The target is 5-hydroxyisourate hydrolase from Candidatus Kentron sp. LFY.

Target sequence: MMNISVHILDMADGRGATEVPIRLEREISPGQSIVVFVGITLPDGRRMDLLPKKAPMGIYRMIIDSGAYFARRDIVARFPRILITFRADQDVNYHLPVYIGPHAFQTYRGS

Starting antibody Fv, numbered sequentially along each chain: VH: QVQLKESGPGLVAPSQSLSITCTVSGFSLTEYQVNWVRQPPGKGLEWLGMIYQSGYASYNSALKSRLSISKDNSKSQVFLKMNSLHTDDTARYYCARRDGQDLEYWGQGTTLTVSS VL: DIQMTQSPASLSASVGETVTITCRASGNIGLLLAWYQQKQGKSPQLLVYYVDYLADGVPSRFSGSGSGTQYSLKINSLQPEDFGSYYCQHVSYDSMTFGGGTKLEIK

Structure prediction before any mutation:
């Protein structure tokens, strides 16, 4: 079954970024999207199975509240929110690894 | 089997503090969030707050100044504390486990009466 | 904060009838809506999640629908065990909000 997972890592120590607020949206038409997941990362920086069974394929957008994470650490992040749009068009799990820092972030295709 | 059970003082005077304990079994507090919900007699459900796996807590904004949620993972207990009680705080208090985006497992609730 | 307006507040119906309960959100909540059933003297029980997914053991006569800000719970062919109170619920990052409830009574 197609699904989505995320792993957010803190650039400073390479450990999971815990309790990072995340939102997942699916694009339903140009300029319109629908919220399909809201939550926070677990202590290891992960969140698995963001979609219910039989979720439609399409274009998804992950919204990561990096600002809230760093604010709890008394750091003002240059990137208060990170938005990653990606295509989920195959019957596989799409794993998104994301490194976050106050002045940079990186992502790549994990699977 | 997943179970949650609330225990509290039953009767408390106005202006005093409330402490209710949620004892859980069949799961670990390091794996799941726990939420607090209350229901005044004959009224609807009101979400009070939640505690995350890490021990971070969030609260209903209208009640935030009076609420504190904490836990002891080794004892499988979640604690709700509410200060400056009013008669309007009379309600049945529930704890519930969050599964995904919703509350699948609920305790039986415990009744708090606030009266002088 | 998102507010949930549930209607009607009470509803009388006979066994075998079909009823619809509605919930309106003050802003777009997408698929993040659940329905709970509470029988008198009991704890709430999850009925529907993700707008239209039935919780385990919930009969197919229950169905949810909606999008954006307007959502409905439909109960086809009411049974005696369906009478009680119903609540919609929205979840956000760090909060949950319940609707005001609908008391469904036997006519």
């Amino acid at each position: 079954m197609m699904n989505i997972s995320v792993h957010i890592l803190d650039m400073a120590d390479g450990r999971g970024a815990t309790e990072v607020p995340i939102r997942l949206e699916r694009e339903i038409s140009p300029g319109q999207s629908i919220v399909v997941f809201v939550g926070i990362t677990l202590p290891d920086g992960r969140r698995m199975d963001l979609l219910p069974k039989k979720a439609p394929m399409g274009i998804y957008r992950m919204i990561i509240d990096s600002g809230a994470y760093f604010a709890r650490r008394d750091i003002v992040a240059r990137f208060p929110r990170i938005l990653i749009t990606f295509r989920a068009d195959q019957d596989v799990n799409y794993h998104l690894p994301v490194y976050i820092g106050p002045h940079a972030f990186q992502t790549y295709r994990g699977s | 089997q997943v179970q949650l059970k609330e225990s509290g003082p039953g009767l408390v005077a106005p202006s005093q503090s409330l402490s209710i304990t949620c004892t859980v079994s069949g799961f670990s507090l390091t794996e799941y969030q726990v939420n607090w919900v209350r229901q005044p007699p004959g009224k609807g459900l009101e979400w009070l707050g939640m505690i995350y796996q890490s021990g971070y807590a969030s609260y209903n904004s209208a009640l935030k100044s009076r609420l504190s949620i904490s836990k002891d993972n080794s004892k499988s207990q979640v604690f709700l504390k509410m200060n400056s009680l009013h008669t309007d705080d009379t309600a049945r208090y529930y704890c519930a486990r969050r599964d995904g985006q919703d509350l699948e497992y609920w305790g039986q609730g415990t009744t708090l009466t606030v009266s002088s | 904060d998102i507010q949930m307006t549930q209607s009607p507040a009470s509803l009388s119906a006979s066994v075998g009838e079909t009823v619809t309960i509605t919930c309106r959100a003050s802003g777009n909540i997408g698929l993040l809506l659940a329905w709970y059933q509470q029988k008198q003297g009991k704890s709430p029980q999850l009925l529907v999640y993700y707008v239209d997914y039935l919780a385990d053991g919930v009969p197919s006569r229950f169905s949810g629908s909606g999008s954006g800000t307007q959502y409905s719970l439909k109960i086809n062919s009411l049974q005696p065990e369906d009478f009680g109170s119903y609540y919609c619920q929205h979840v956000s990052y760090d909060s949950m909000t319940f609707g005001g409830g609908t008391k469904l009574e036997i006519k």

All structures and outcomes here came from computer predictions, and none was measured in an assay.

## Step 1: heavy Q101→N

In the presence of heavy Q101→N, predicted binding appeared diminished. In CDR-H3, the glutamine had rested against target F37 and hydrogen-bonded to the backbone of target V38. Asparagine offers the same amide on a shorter arm and may have fallen short, though the variant could not be placed reliably enough to tell. The starting design remained the running best.

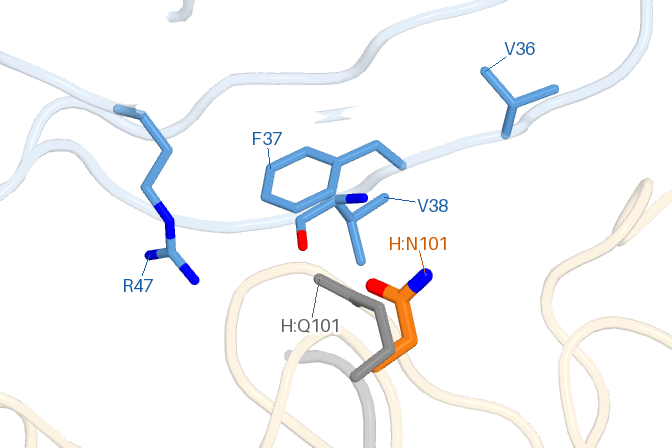
Heavy Q101→N near target F37 and V38, with the old side chain gray, the new one orange and target residues blue. Dashes in these pictures mark polar contacts in a single prediction; only those that persist from model to model count as bonds in the text.

## Step 2: light Y53→L

Light Y53→L came out about neutral for predicted binding and was not kept. Both side chains lay against target P52, a loop residue facing CDR-L2. That contact seemed to need only a nonpolar surface, which leucine supplied without a ring or hydroxyl.

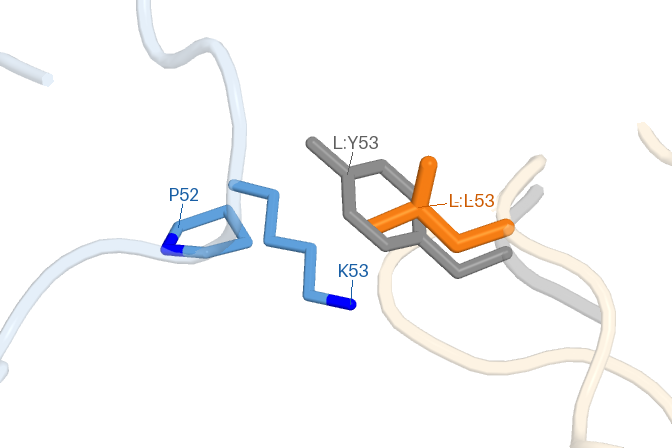
Light Y53→L beside target P52 and K53.

## Step 3: light G30→E

Light G30→E yielded a far looser predicted binder and was discarded. The glycine, in CDR-L1, had only grazed target V35, and the variant had no trustworthy placement. A charged side chain may have crowded the target strand, or the loop may have needed a backbone shape that glycine adopts easily.

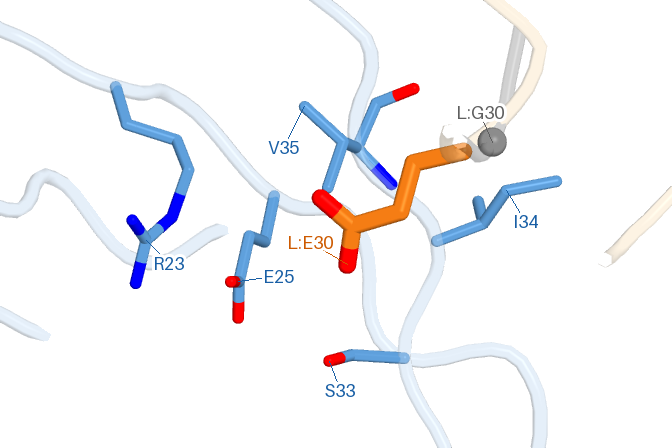
Light G30→E, laid onto the earlier design's pose, near target I34 and V35.

## Step 4: heavy Y56→S

Heavy Y56→S made the binder more potent in the prediction and became the running best. The CDR-H2 tyrosine had leaned on target E19, whereas serine hydrogen-bonded to it. A small hydroxyl donor probably suited that carboxylate better than a bulky ring did.

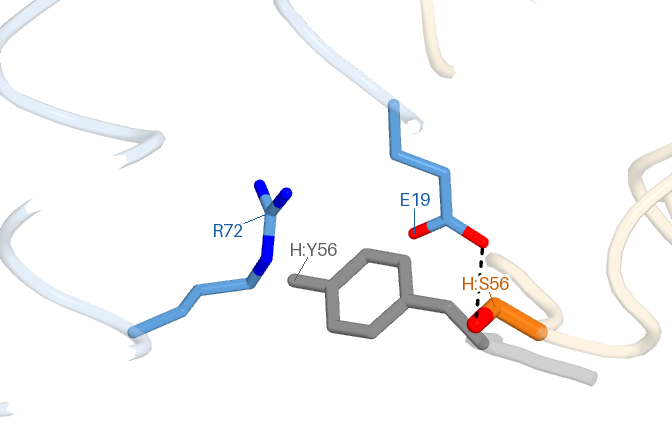
Heavy Y56→S with target E19 and R72.

## Step 5: light L31→V

The prediction was that light L31→V weakened binding, so leucine stayed. Valine preserved the backbone-to-backbone hydrogen bond with target V35 and the contact with target V36, but lost target I34, while neighboring light L32 picked up target F37. These shifts did not establish a cause. One possibility was that valine, which branches right beside the backbone, sat awkwardly where the two main chains met.

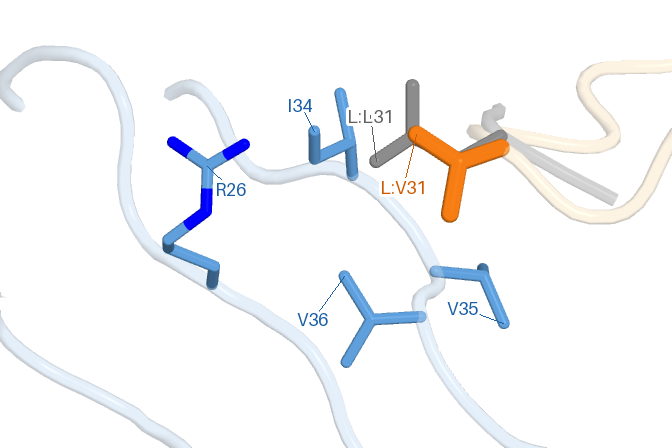
Light L31→V alongside target I34, V35 and V36.

## Step 6: heavy S54→G

Following heavy S54→G, the modelled complex showed improved binding, and the edit joined the running best. Serine had touched and hydrogen-bonded to target E19, while glycine merely brushed target E19 and P43. The contacts did not explain the gain. Glycine may have let CDR-H2 settle more comfortably, with heavy S56 already supplying a partner for the carboxylate.

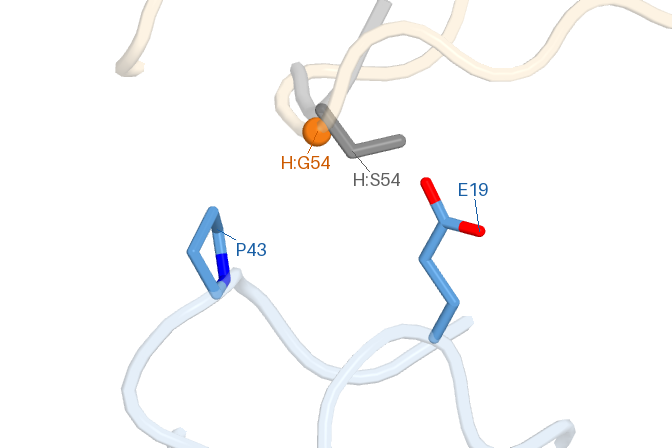
Heavy S54→G near target E19 and P43.

## Step 7: heavy S56→P and light Y50→F

With heavy S56→P and light Y50→F together, predicted binding appeared greatly diminished, and neither was kept. Heavy S56 had hydrogen-bonded to target E19. Light Y50, in CDR-L2, had bonded to the backbone of target V36 and lain against target V36 and P52.

Both edits removed a hydroxyl, and proline also removed a backbone NH. The variant's position on the target was uncertain, and the loss could not be assigned to either edit.

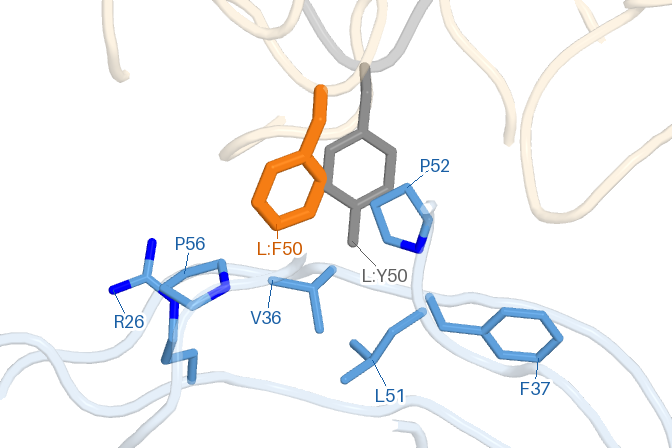
Light Y50→F near target V36, F37 and P52.

## Step 8: heavy G54→Y and heavy R98→V

The verdict on heavy G54→Y with heavy R98→V was a large predicted loss, and both were dropped. Where glycine had made only glancing contact, tyrosine reached target P43 and D44 and hydrogen-bonded to the latter. In CDR-H3, valine lost the arginine's bond to the target V38 backbone and found no lasting partner.

Elsewhere, heavy S56 lost its bond to target E19, and light Y93 gained contact with target V38. The new contacts apparently did not repay the broken ones, though neither edit could be blamed alone.

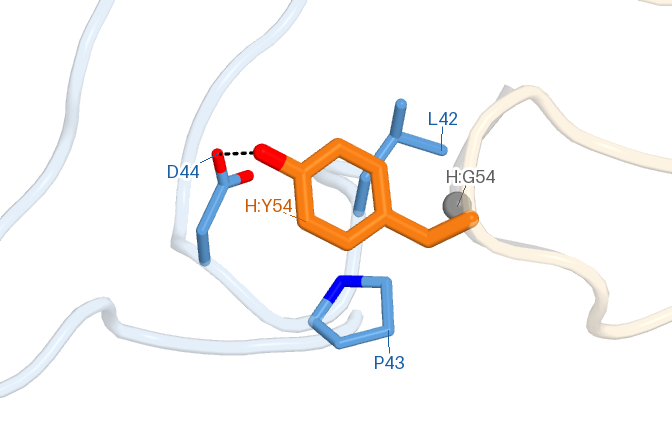
Heavy G54→Y near target P43 and D44, with the old binder laid onto the new pose.

## Step 9: light L31→V

Light L31→V, applied to a running best that now carried heavy G54, yielded a looser predicted binder and was set aside. As in step 5, valine held on to target V35 and V36 but missed target I34. The repeat suggested that the penalty did not depend on the residue at heavy position 54.

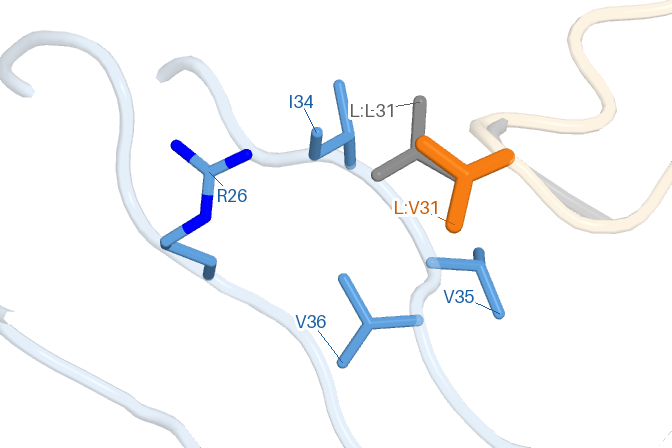
Light L31→V beside target I34, V35 and V36.

## Step 10: light S92→Y

Light S92→Y rendered the binder far less potent in the prediction and was not adopted. Old and new side chains alike only skimmed target V38 from CDR-L3. However, heavy R98 lost its bond to that residue's backbone, while light Y93 moved against it. The added ring may have disturbed the neighboring loops, showing how a residue with little target contact can still matter.

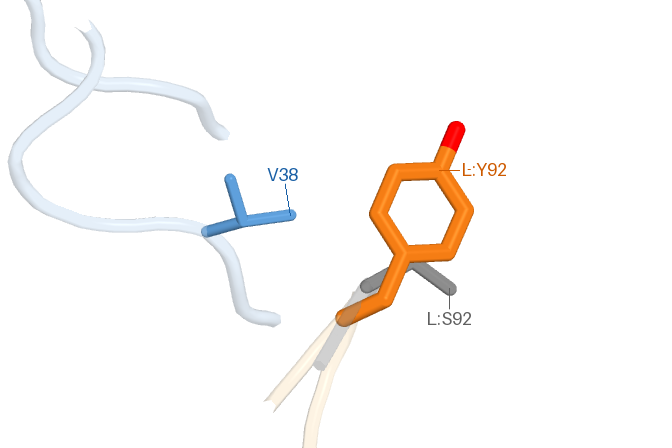
Light S92→Y near target V38.

## Step 11: heavy S56→F

Heavy S56→F was expected to weaken binding greatly, so serine stayed. Phenylalanine could hydrogen-bond to target E19 only through its backbone, having no hydroxyl to offer. New contacts of heavy Q101 with target V38 and light Y53 with target K53 did not compensate. As in step 4, a ring seemed a poor neighbor for this carboxylate.

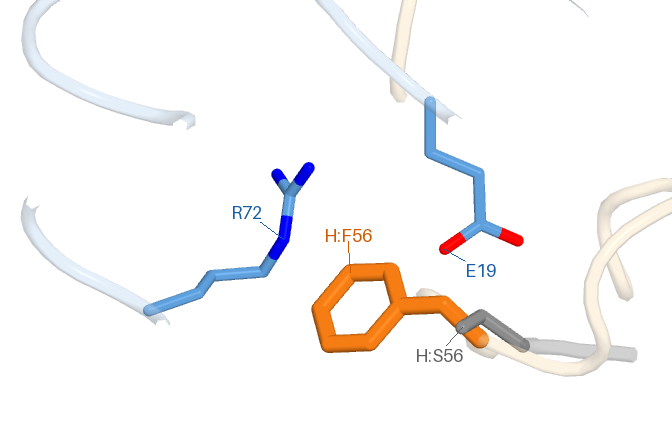
Heavy S56→F with target E19 and R72.

## Step 12: heavy S56→T

Following heavy S56→T, the complex showed essentially unchanged predicted binding, and the running best kept serine. Threonine bonded to target E19 through both side chain and backbone, and heavy Y52 also came against that glutamate. The tie supported the idea that a small hydroxyl-bearing residue was what counted here.

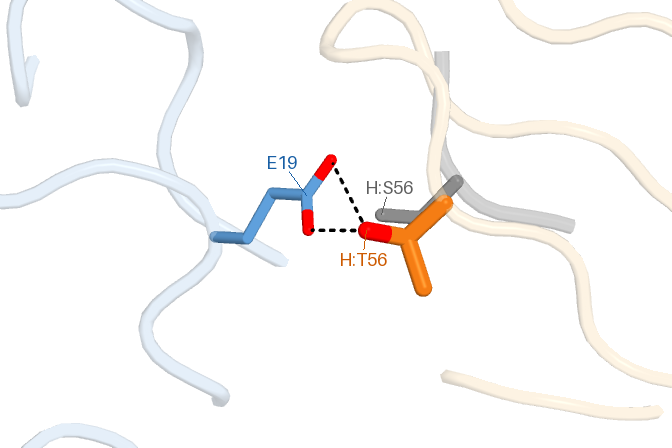
Heavy S56→T beside target E19.

## Step 13: light Y93→V

In the presence of light Y93→V, predicted binding appeared enhanced, giving a new running best. The CDR-L3 tyrosine had covered target P21 and G39, and valine met target P21 and V38 instead. Further away, the backbone of heavy G55 bonded to target E19, heavy Q101 reached target V38, and light Y53 reached target K53. A compact hydrophobic side chain may have fitted this nonpolar patch better and let both chains settle.

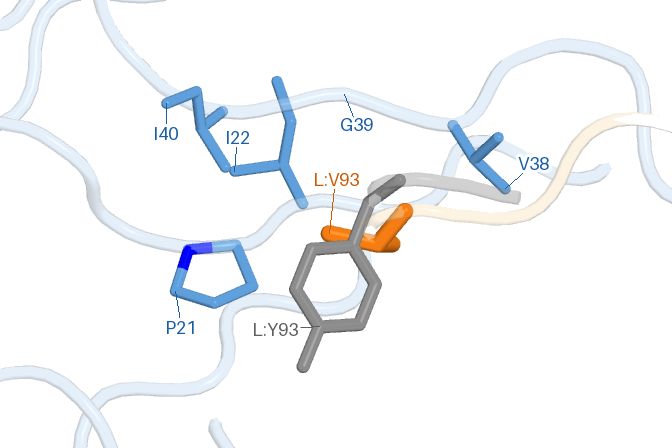
Light Y93→V with target P21, V38 and G39.

## Step 14: heavy E104→D

The predicted verdict on heavy E104→D was neutral, and glutamate was retained. Neither residue made a persistent target contact from this CDR-H3 position. Shortening the side chain while preserving its charge presumably changed little that the target could sense.

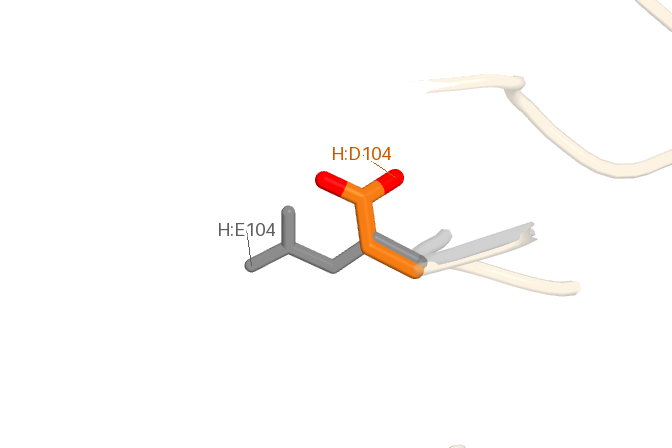
Heavy E104→D, with no target residue close enough to be drawn.

## Step 15: heavy Q33→E and heavy Q53→G

Heavy Q33→E and heavy Q53→G, applied together, yielded a tighter predicted binder, and both were carried forward. In CDR-H1, heavy Q33 had lacked a stable target partner, but glutamate formed a salt bridge with target R47. In CDR-H2, heavy Q53 had rested on target L42, whereas glycine just brushed target P43. Light Y53 lost its contact with target K53.

Heavy R98 now lay close to target R47, a like-charge pairing that the glutamate may have eased. The salt bridge was an appealing explanation for the gain, but neither edit was tried alone.

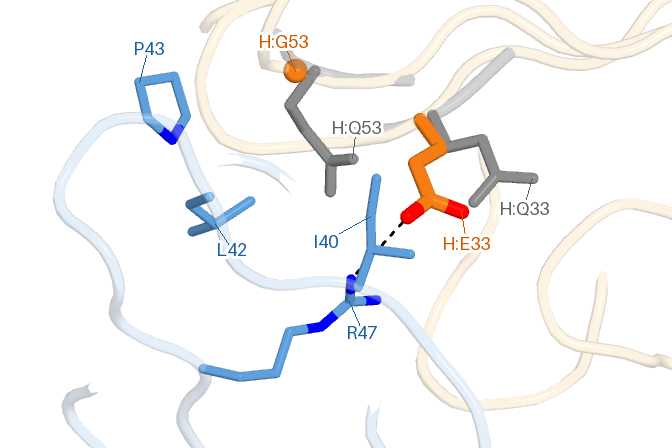
Heavy Q33→E and heavy Q53→G near target L42, P43 and R47.

## Step 16: light L31→A

Light L31→A left the binder about equally potent in the prediction and was not kept. Alanine retained the backbone bond with target V35 and contact with target V36, and light Y53 gained a bond to the target K54 backbone. Like valine, alanine lost target I34, so that loss alone was unlikely to explain steps 5 and 9. Valine's branching remained a plausible cause, although the rest of the binder had changed since then.

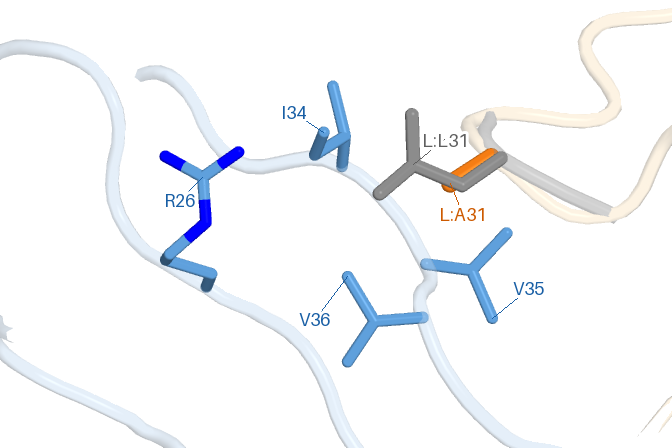
Light L31→A alongside target I34, V35 and V36.

## Step 17: light L32→I

The prediction was that light L32→I left binding about unchanged, and leucine stayed. Both side chains lay against target V35 and V36, with isoleucine trading target V38 for F37. This hydrophobic stretch of strand seemed to accept either shape.

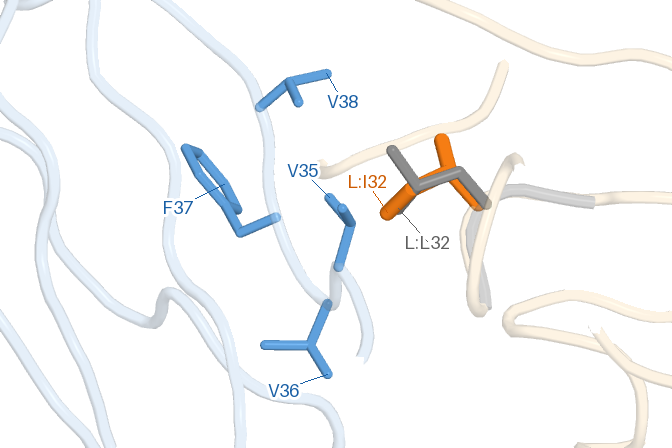
Light L32→I against target V35, V36, F37 and V38.

## The final design

The best design overall came from step 15 and carried heavy Q33→E, Q53→G, S54→G and Y56→S, plus light Y93→V. Its predicted binding was far better than that of the starting design, and its interface was modelled with confidence.

Final sequence: VH: QVQLKESGPGLVAPSQSLSITCTVSGFSLTEYEVNWVRQPPGKGLEWLGMIYGGGSASYNSALKSRLSISKDNSKSQVFLKMNSLHTDDTARYYCARRDGQDLEYWGQGTTLTVSS VL: DIQMTQSPASLSASVGETVTITCRASGNIGLLLAWYQQKQGKSPQLLVYYVDYLADGVPSRFSGSGSGTQYSLKINSLQPEDFGSYYCQHVSVDSMTFGGGTKLEIK

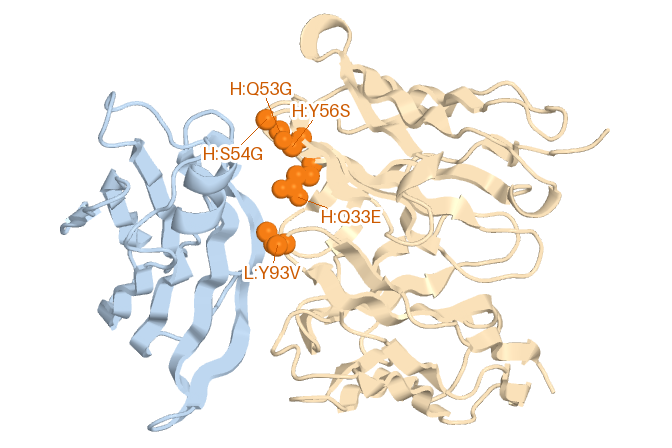
The final complex, with the target pale blue, the binder pale orange and side chains that differ from the start as orange spheres.

## What this target wants

The predictions favored a binder that engaged the target strand from I34 to I40 through both backbone hydrogen bonds and nonpolar contact. Light L31 bonded to the main chain of target V35, light Y50 to that of V36, and heavy R98 and Q101 to that of V38. Leucine or alanine served at light 31, and leucine or isoleucine at light 32. Heavy Y52 covered target I40, compact light V93 suited target P21, and tyrosine or leucine at light 53 met target P52.

For target E19, the predictions favored serine or threonine at heavy 56, with glycine at heavy 54. Glutamate at heavy 33, opposite target R47, was favored in combination with glycine at heavy 53.

They disfavored aromatic rings at heavy 56, tyrosine at light 92, glutamate at light 30, valine at light 31 and shortening heavy Q101 to asparagine. The hydrogen-bonding side chains of heavy R98 and light Y50 looked worth preserving, though each was replaced only alongside another edit.